# Antibody swaps against a Mesorhizobium DUF995 protein

The target is a DUF995 domain-containing protein from Mesorhizobium: MAVFLLASTAPSHAESYSNLQGKGYETGKLSRGASGSLGWFVSNGEKKYFCRMRVGVAYVGNTGMVAFTSSGRQIPADRKVYENYTGGPDPSIPQLSDLKAGKPNARDVGSCGPAK

The starting antibody Fv, numbered sequentially along each chain: VH: QVQLVESGGGVVRPGRSLRLSCAASGFTLRKYSMNWVRQAPGKGLEWVAYINDDGDEKYYRDSVKGRFTISRDDSKNTLYLQMNSLRTEDTAVYYCARDVVIIGRRGDKIYIILVWGLGTTVTVSS VL: DIVMTQSPLSLSVTPGEPASISCRSSQSLLFNGEDNQLDWYLQKPGHSPQLLIYLVKYRLSGVPDRFSGSGSGTEYTLKISRVEAEDVGVYYCMQGLQFPRTFGQGTKLEIK

Every structure and binding outcome here comes from prediction, not measurement.

## 1. Heavy-chain Y32T

Q: Heavy-chain Y32, in CDR-H1, rests against target P76. Up, down or flat: how does Y32T affect predicted binding?

A: Down. The variant has no reliable modelled placement. Threonine may be too short to replace an aromatic ring lying against proline.

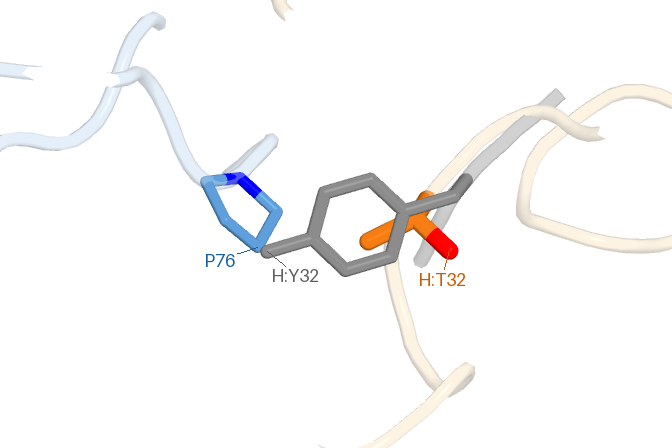
Heavy-chain Y32T near target P76, with the old side chain gray, the new one orange and the target blue. Here and below, any dashes link polar atoms that lie close in one sampled model; the discussion ignores those that don't recur across predictions.

## 2. Heavy-chain V101W

Q: Heavy-chain V101, in CDR-H3, touches target I75 and A77. Claim: V101W is a better predicted binder than the working design. Agree or disagree?

A: Disagree; it is predicted to bind worse. Its contacts are uncertain, but the broad, rigid indole may not fit here.

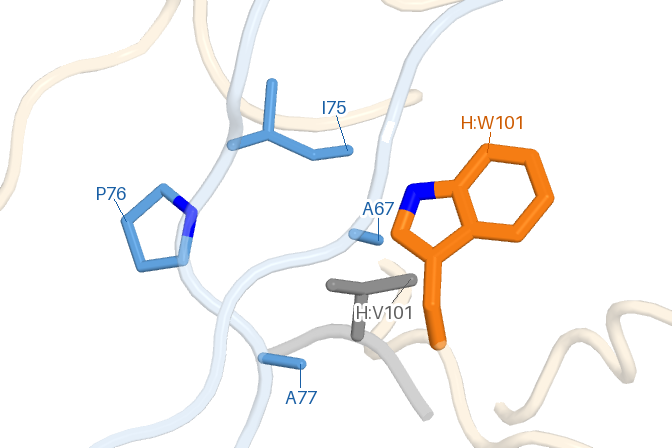
Heavy-chain V101W with target A67, I75, P76 and A77.

## 3. Heavy-chain I103Y

Q: Heavy-chain I103, in CDR-H3, sits against target strand residues V57 and A67. In your opinion, does I103Y push modelled affinity up or down?

A: Down. No trustworthy bound structure emerges. This nonpolar patch probably suits isoleucine better than a larger ring tipped with a hydroxyl.

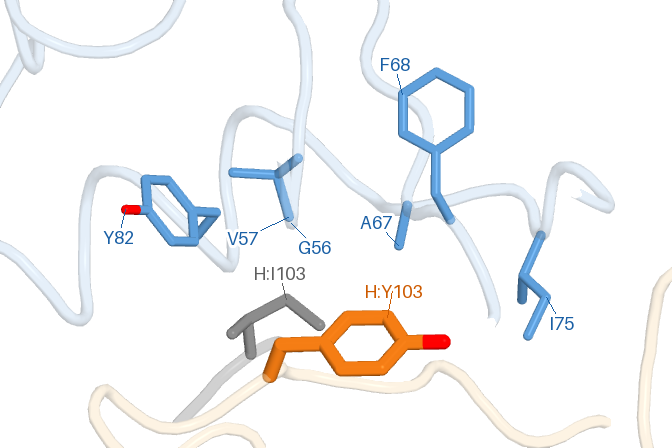
Heavy-chain I103Y with target residues including V57, A67 and Y82.

## 4. Heavy-chain V100Q

Q: Heavy-chain V100, in CDR-H3, contacts target loop residue D78. If you try V100Q, what outcome do you anticipate?

A: A predicted decline, with the binding geometry left uncertain. Glutamine could be too long for this space.

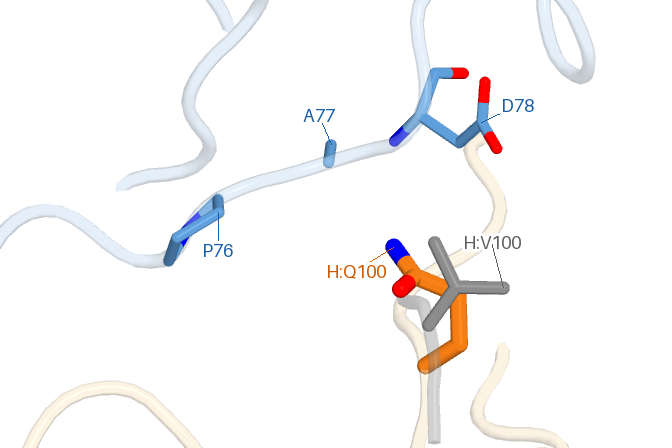
Heavy-chain V100Q beside target P76, A77 and D78.

## 5. Heavy-chain D53E

Q: Heavy-chain D53, in CDR-H2, forms a salt bridge with target R73. Is predicted binding up, down or flat with D53E?

A: Flat. E53 trades the bridge for a backbone hydrogen bond to R73 and contact with target I75. Elsewhere, heavy-chain R30 and D54 gain hydrogen bonds, but R30 nears the like-charged R73 and CDR-H3 loses some packing. These changes may cancel.

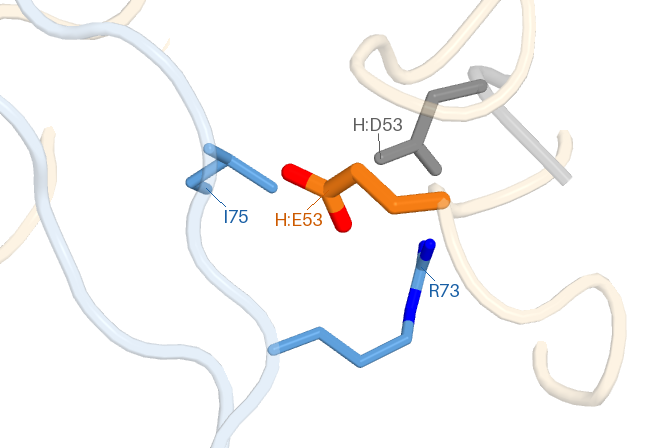
Heavy-chain D53E with target R73 and I75.

## 6. Heavy-chain D53S

Q: Claim: heavy-chain D53S, which removes the charge paired with target R73, improves predicted binding. Agree or disagree?

A: Disagree; it is about equal, and the start remains the working design. The serine's backbone hydrogen-bonds to R73, suggesting that this salt bridge is dispensable.

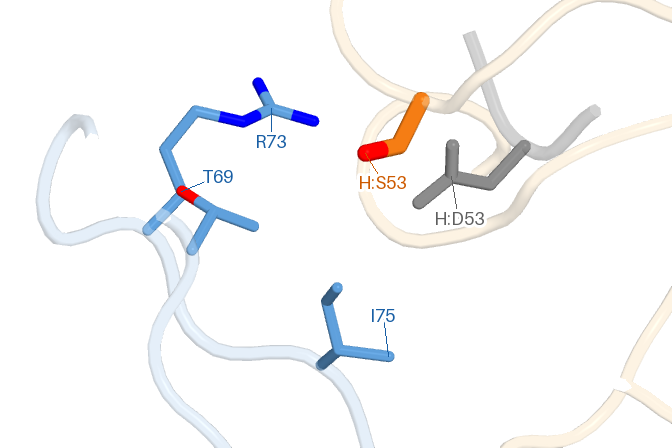
Heavy-chain D53S with target T69, R73 and I75.

## 7. Light-chain Q37L

Q: Light-chain Q37, in CDR-L1, makes no consistent contact with the target. Would you say Q37L moves computed affinity up or down?

A: Up, and the swap enters the working design. Leucine makes no lasting contact either, while heavy-chain I103 exchanges target A67 for Y82. The contacts do not clearly explain the gain; an indirect effect on loop shape is possible.

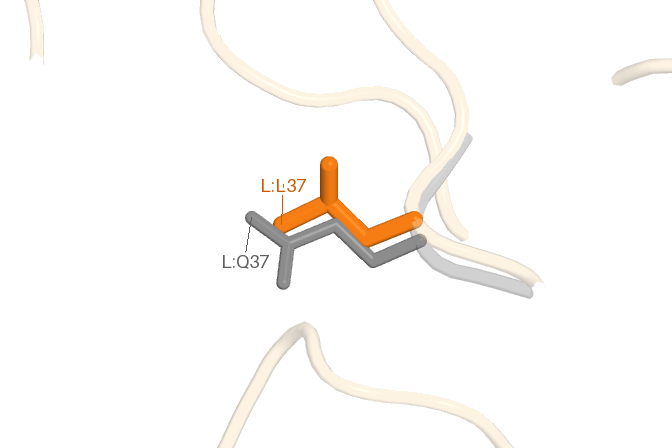
Light-chain Q37L, with no target residue close enough to draw.

## 8. Heavy-chain R105F

Q: Heavy-chain R105, in CDR-H3, lies against target helix residue Y85 and hydrogen-bonds with it through both side chain and backbone. What do you anticipate from R105F?

A: A large predicted decline, with no dependable model of the complex. Phenylalanine's side chain cannot donate arginine's hydrogen bond to the Y85 backbone, a plausible cause.

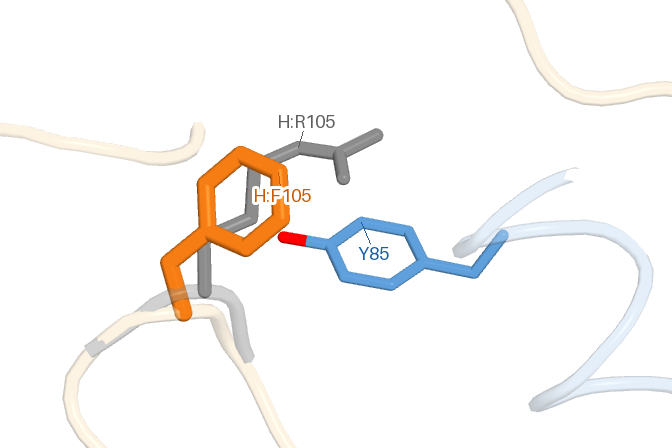
Heavy-chain R105F beside target Y85.

## 9. Heavy-chain R105V

Q: Heavy-chain R105V puts a small, branched residue where arginine holds target Y85. Up, down or flat for predicted binding?

A: Down. The antibody cannot be placed with confidence. Both nonpolar replacements lose ground, suggesting that arginine's reach and hydrogen bonding matter.

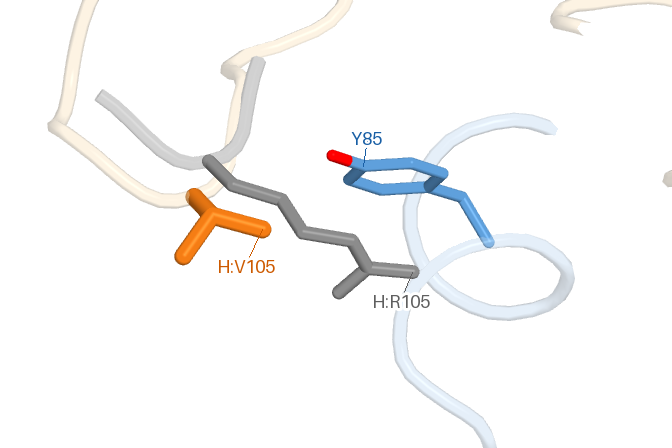
Heavy-chain R105V beside target Y85.

## 10. Heavy-chain V101R

Q: In the working design, heavy-chain V101 touches target I75 and shares a backbone-to-backbone hydrogen bond with target D78. Claim: V101R is a better predicted binder. Agree or disagree?

A: Disagree; it is roughly level, so valine stays. Arginine keeps both contacts and adds a hydrogen bond to the target P76 backbone. Its flexibility may let it fit where tryptophan struggles.

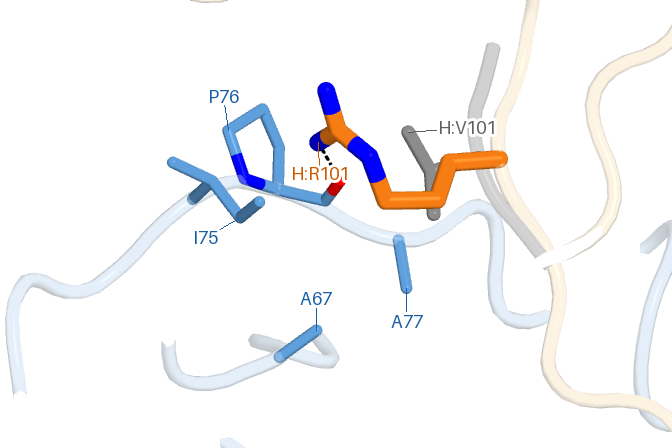
Heavy-chain V101R with target A67, I75, P76 and A77.

## 11. Heavy-chain D54Q

Q: Heavy-chain D54, in CDR-H2, makes a salt bridge with target R73. In your view, does D54Q raise or lower modelled affinity?

A: It raises it, and the swap is carried forward. Glutamine hydrogen-bonds to R73 and lies against it, while heavy-chain I103 regains target A67. The longer, neutral amide may suit R73 because heavy-chain D53 already supplies a countercharge.

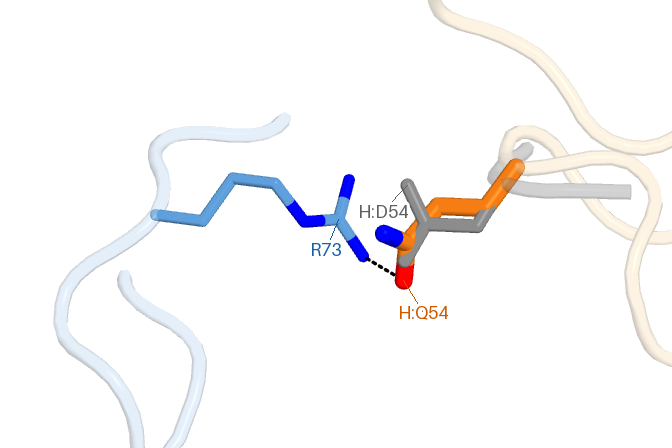
Heavy-chain D54Q beside target R73.

## 12. Heavy-chain K109F

Q: Heavy-chain K109, in CDR-H3, hydrogen-bonds to the target F68 backbone and touches target I75. If you try K109F, what do you expect?

A: A predicted improvement, which joins the working design. The ring contacts target A67, T69 and I75. Heavy-chain V101 gains contact with I75 but loses its bond to target D78, and heavy-chain I102 leaves target Y82. Covering this largely nonpolar strand surface probably outweighs the losses.

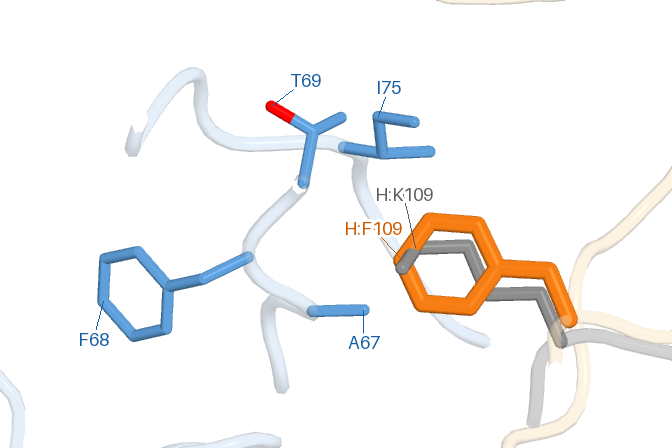
Heavy-chain K109F with target A67, F68, T69 and I75.

## 13. Heavy-chain V100N

Q: Heavy-chain V100 still rests against target D78. Does V100N leave predicted binding up, down or flat?

A: Up, so the swap is kept. Asparagine hydrogen-bonds to the D78 backbone, and heavy-chain L114 now touches D78 too. Being one methylene shorter than glutamine may position its amide better, although V100Q belongs to an earlier working design, which limits the comparison.

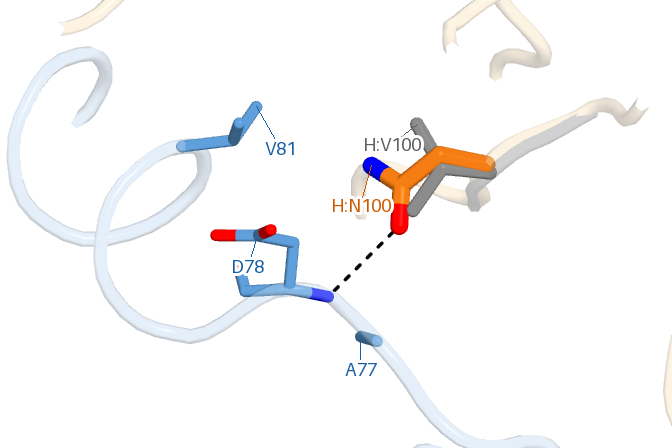
Heavy-chain V100N with target A77, D78 and V81.

## 14. Heavy-chain K31L

Q: Heavy-chain K31, in CDR-H1, leans on target P76. Claim: K31L beats the working design in predicted binding. Agree or disagree?

A: Disagree; it is about equal, and lysine stays. Leucine touches P76 as well, so this contact seems to depend on hydrocarbon surface more than charge.

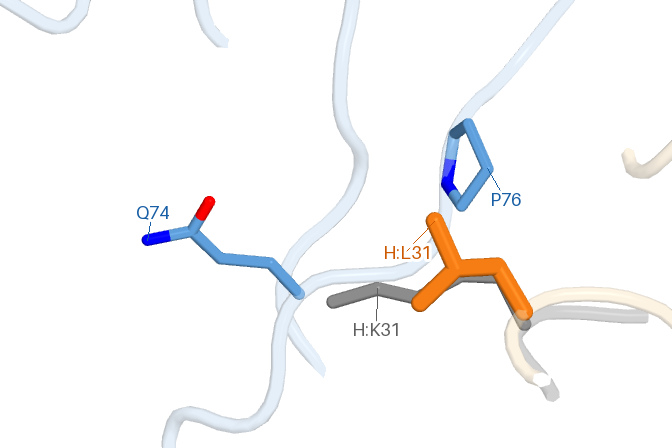
Heavy-chain K31L near target Q74 and P76.

## 15. Heavy-chain D53W

Q: Heavy-chain D53 retains its salt bridge with target R73. Which way do you think D53W pushes computed affinity?

A: Down, sharply. Tryptophan lies against target R73 and I75, but the bridge goes and heavy-chain Q54 loses its hold on R73. Since glutamate and serine give up the bridge at little cost, the likelier problem is a bulky ring disrupting its neighbor's contacts.

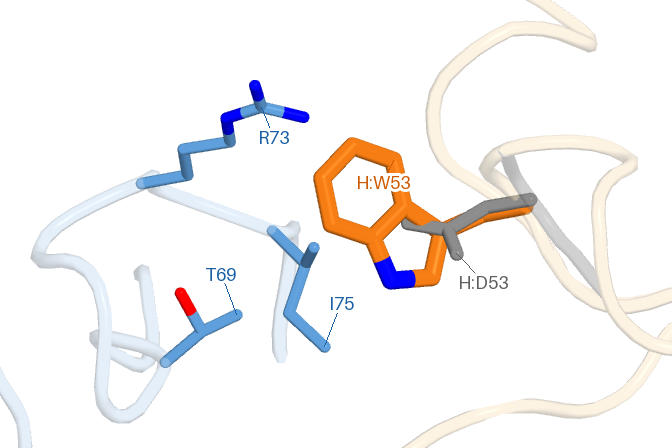
Heavy-chain D53W with target T69, R73 and I75.

## 16. Light-chain Y58I

Q: Light-chain Y58, in CDR-L2, nestles against target Y85. What outcome would you anticipate for Y58I?

A: A large predicted decline, leaving the bound arrangement in doubt. Isoleucine probably cannot reproduce the broad contact between aromatic rings.

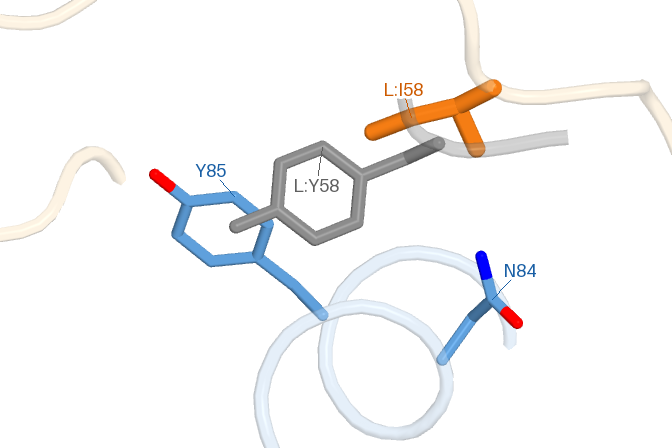
Light-chain Y58I near target N84 and Y85.

## What this target wants from a binder

The best design combines light-chain Q37L with heavy-chain D54Q+V100N+K109F. Its interface is confidently modelled, and it is predicted to bind far better than the start.

Its sequence: VH: QVQLVESGGGVVRPGRSLRLSCAASGFTLRKYSMNWVRQAPGKGLEWVAYINDQGDEKYYRDSVKGRFTISRDDSKNTLYLQMNSLRTEDTAVYYCARDNVIIGRRGDFIYIILVWGLGTTVTVSS VL: DIVMTQSPLSLSVTPGEPASISCRSSQSLLFNGEDNLLDWYLQKPGHSPQLLIYLVKYRLSGVPDRFSGSGSGTEYTLKISRVEAEDVGVYYCMQGLQFPRTFGQGTKLEIK

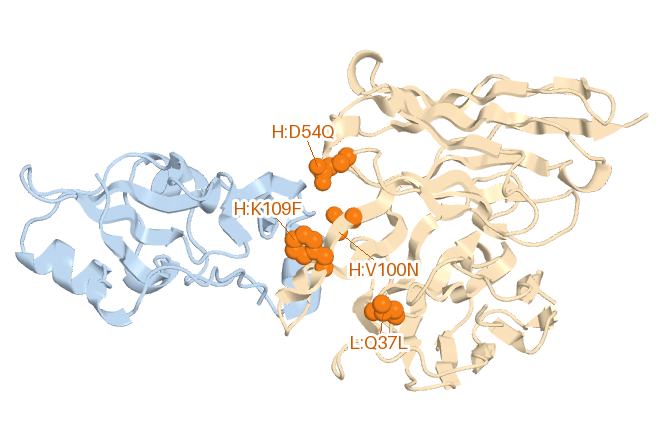
The final complex, with the target pale blue, the binder pale orange and side chains that differ from the start as orange spheres.

Around target helix residue Y85, the predictions favor arginine at heavy-chain 105 and tyrosine at light-chain 58. Heavy-chain I102 and light-chain D35, Y54, L55 and R59 also contact the helix, though no variant tests them.

On the target's strands, they favor fitted nonpolar side chains: heavy-chain I103 against V57 and A67, and heavy-chain F109 across A67, T69 and I75. Polar sites appear to suit amides of matching length, with heavy-chain Q54 at target R73 and heavy-chain N100 at the target D78 backbone. The predictions also prefer heavy-chain Y32 against target P76, and light-chain L37 despite its lack of steady contact.

Heavy-chain 31 tolerates leucine, 53 glutamate or serine, and 101 arginine. The predictions argue against bulky rings at heavy-chain 53, 101 and 103, glutamine at heavy-chain 100, nonpolar replacements for heavy-chain R105, and trading heavy-chain Y32 or light-chain Y58 for smaller, branched residues.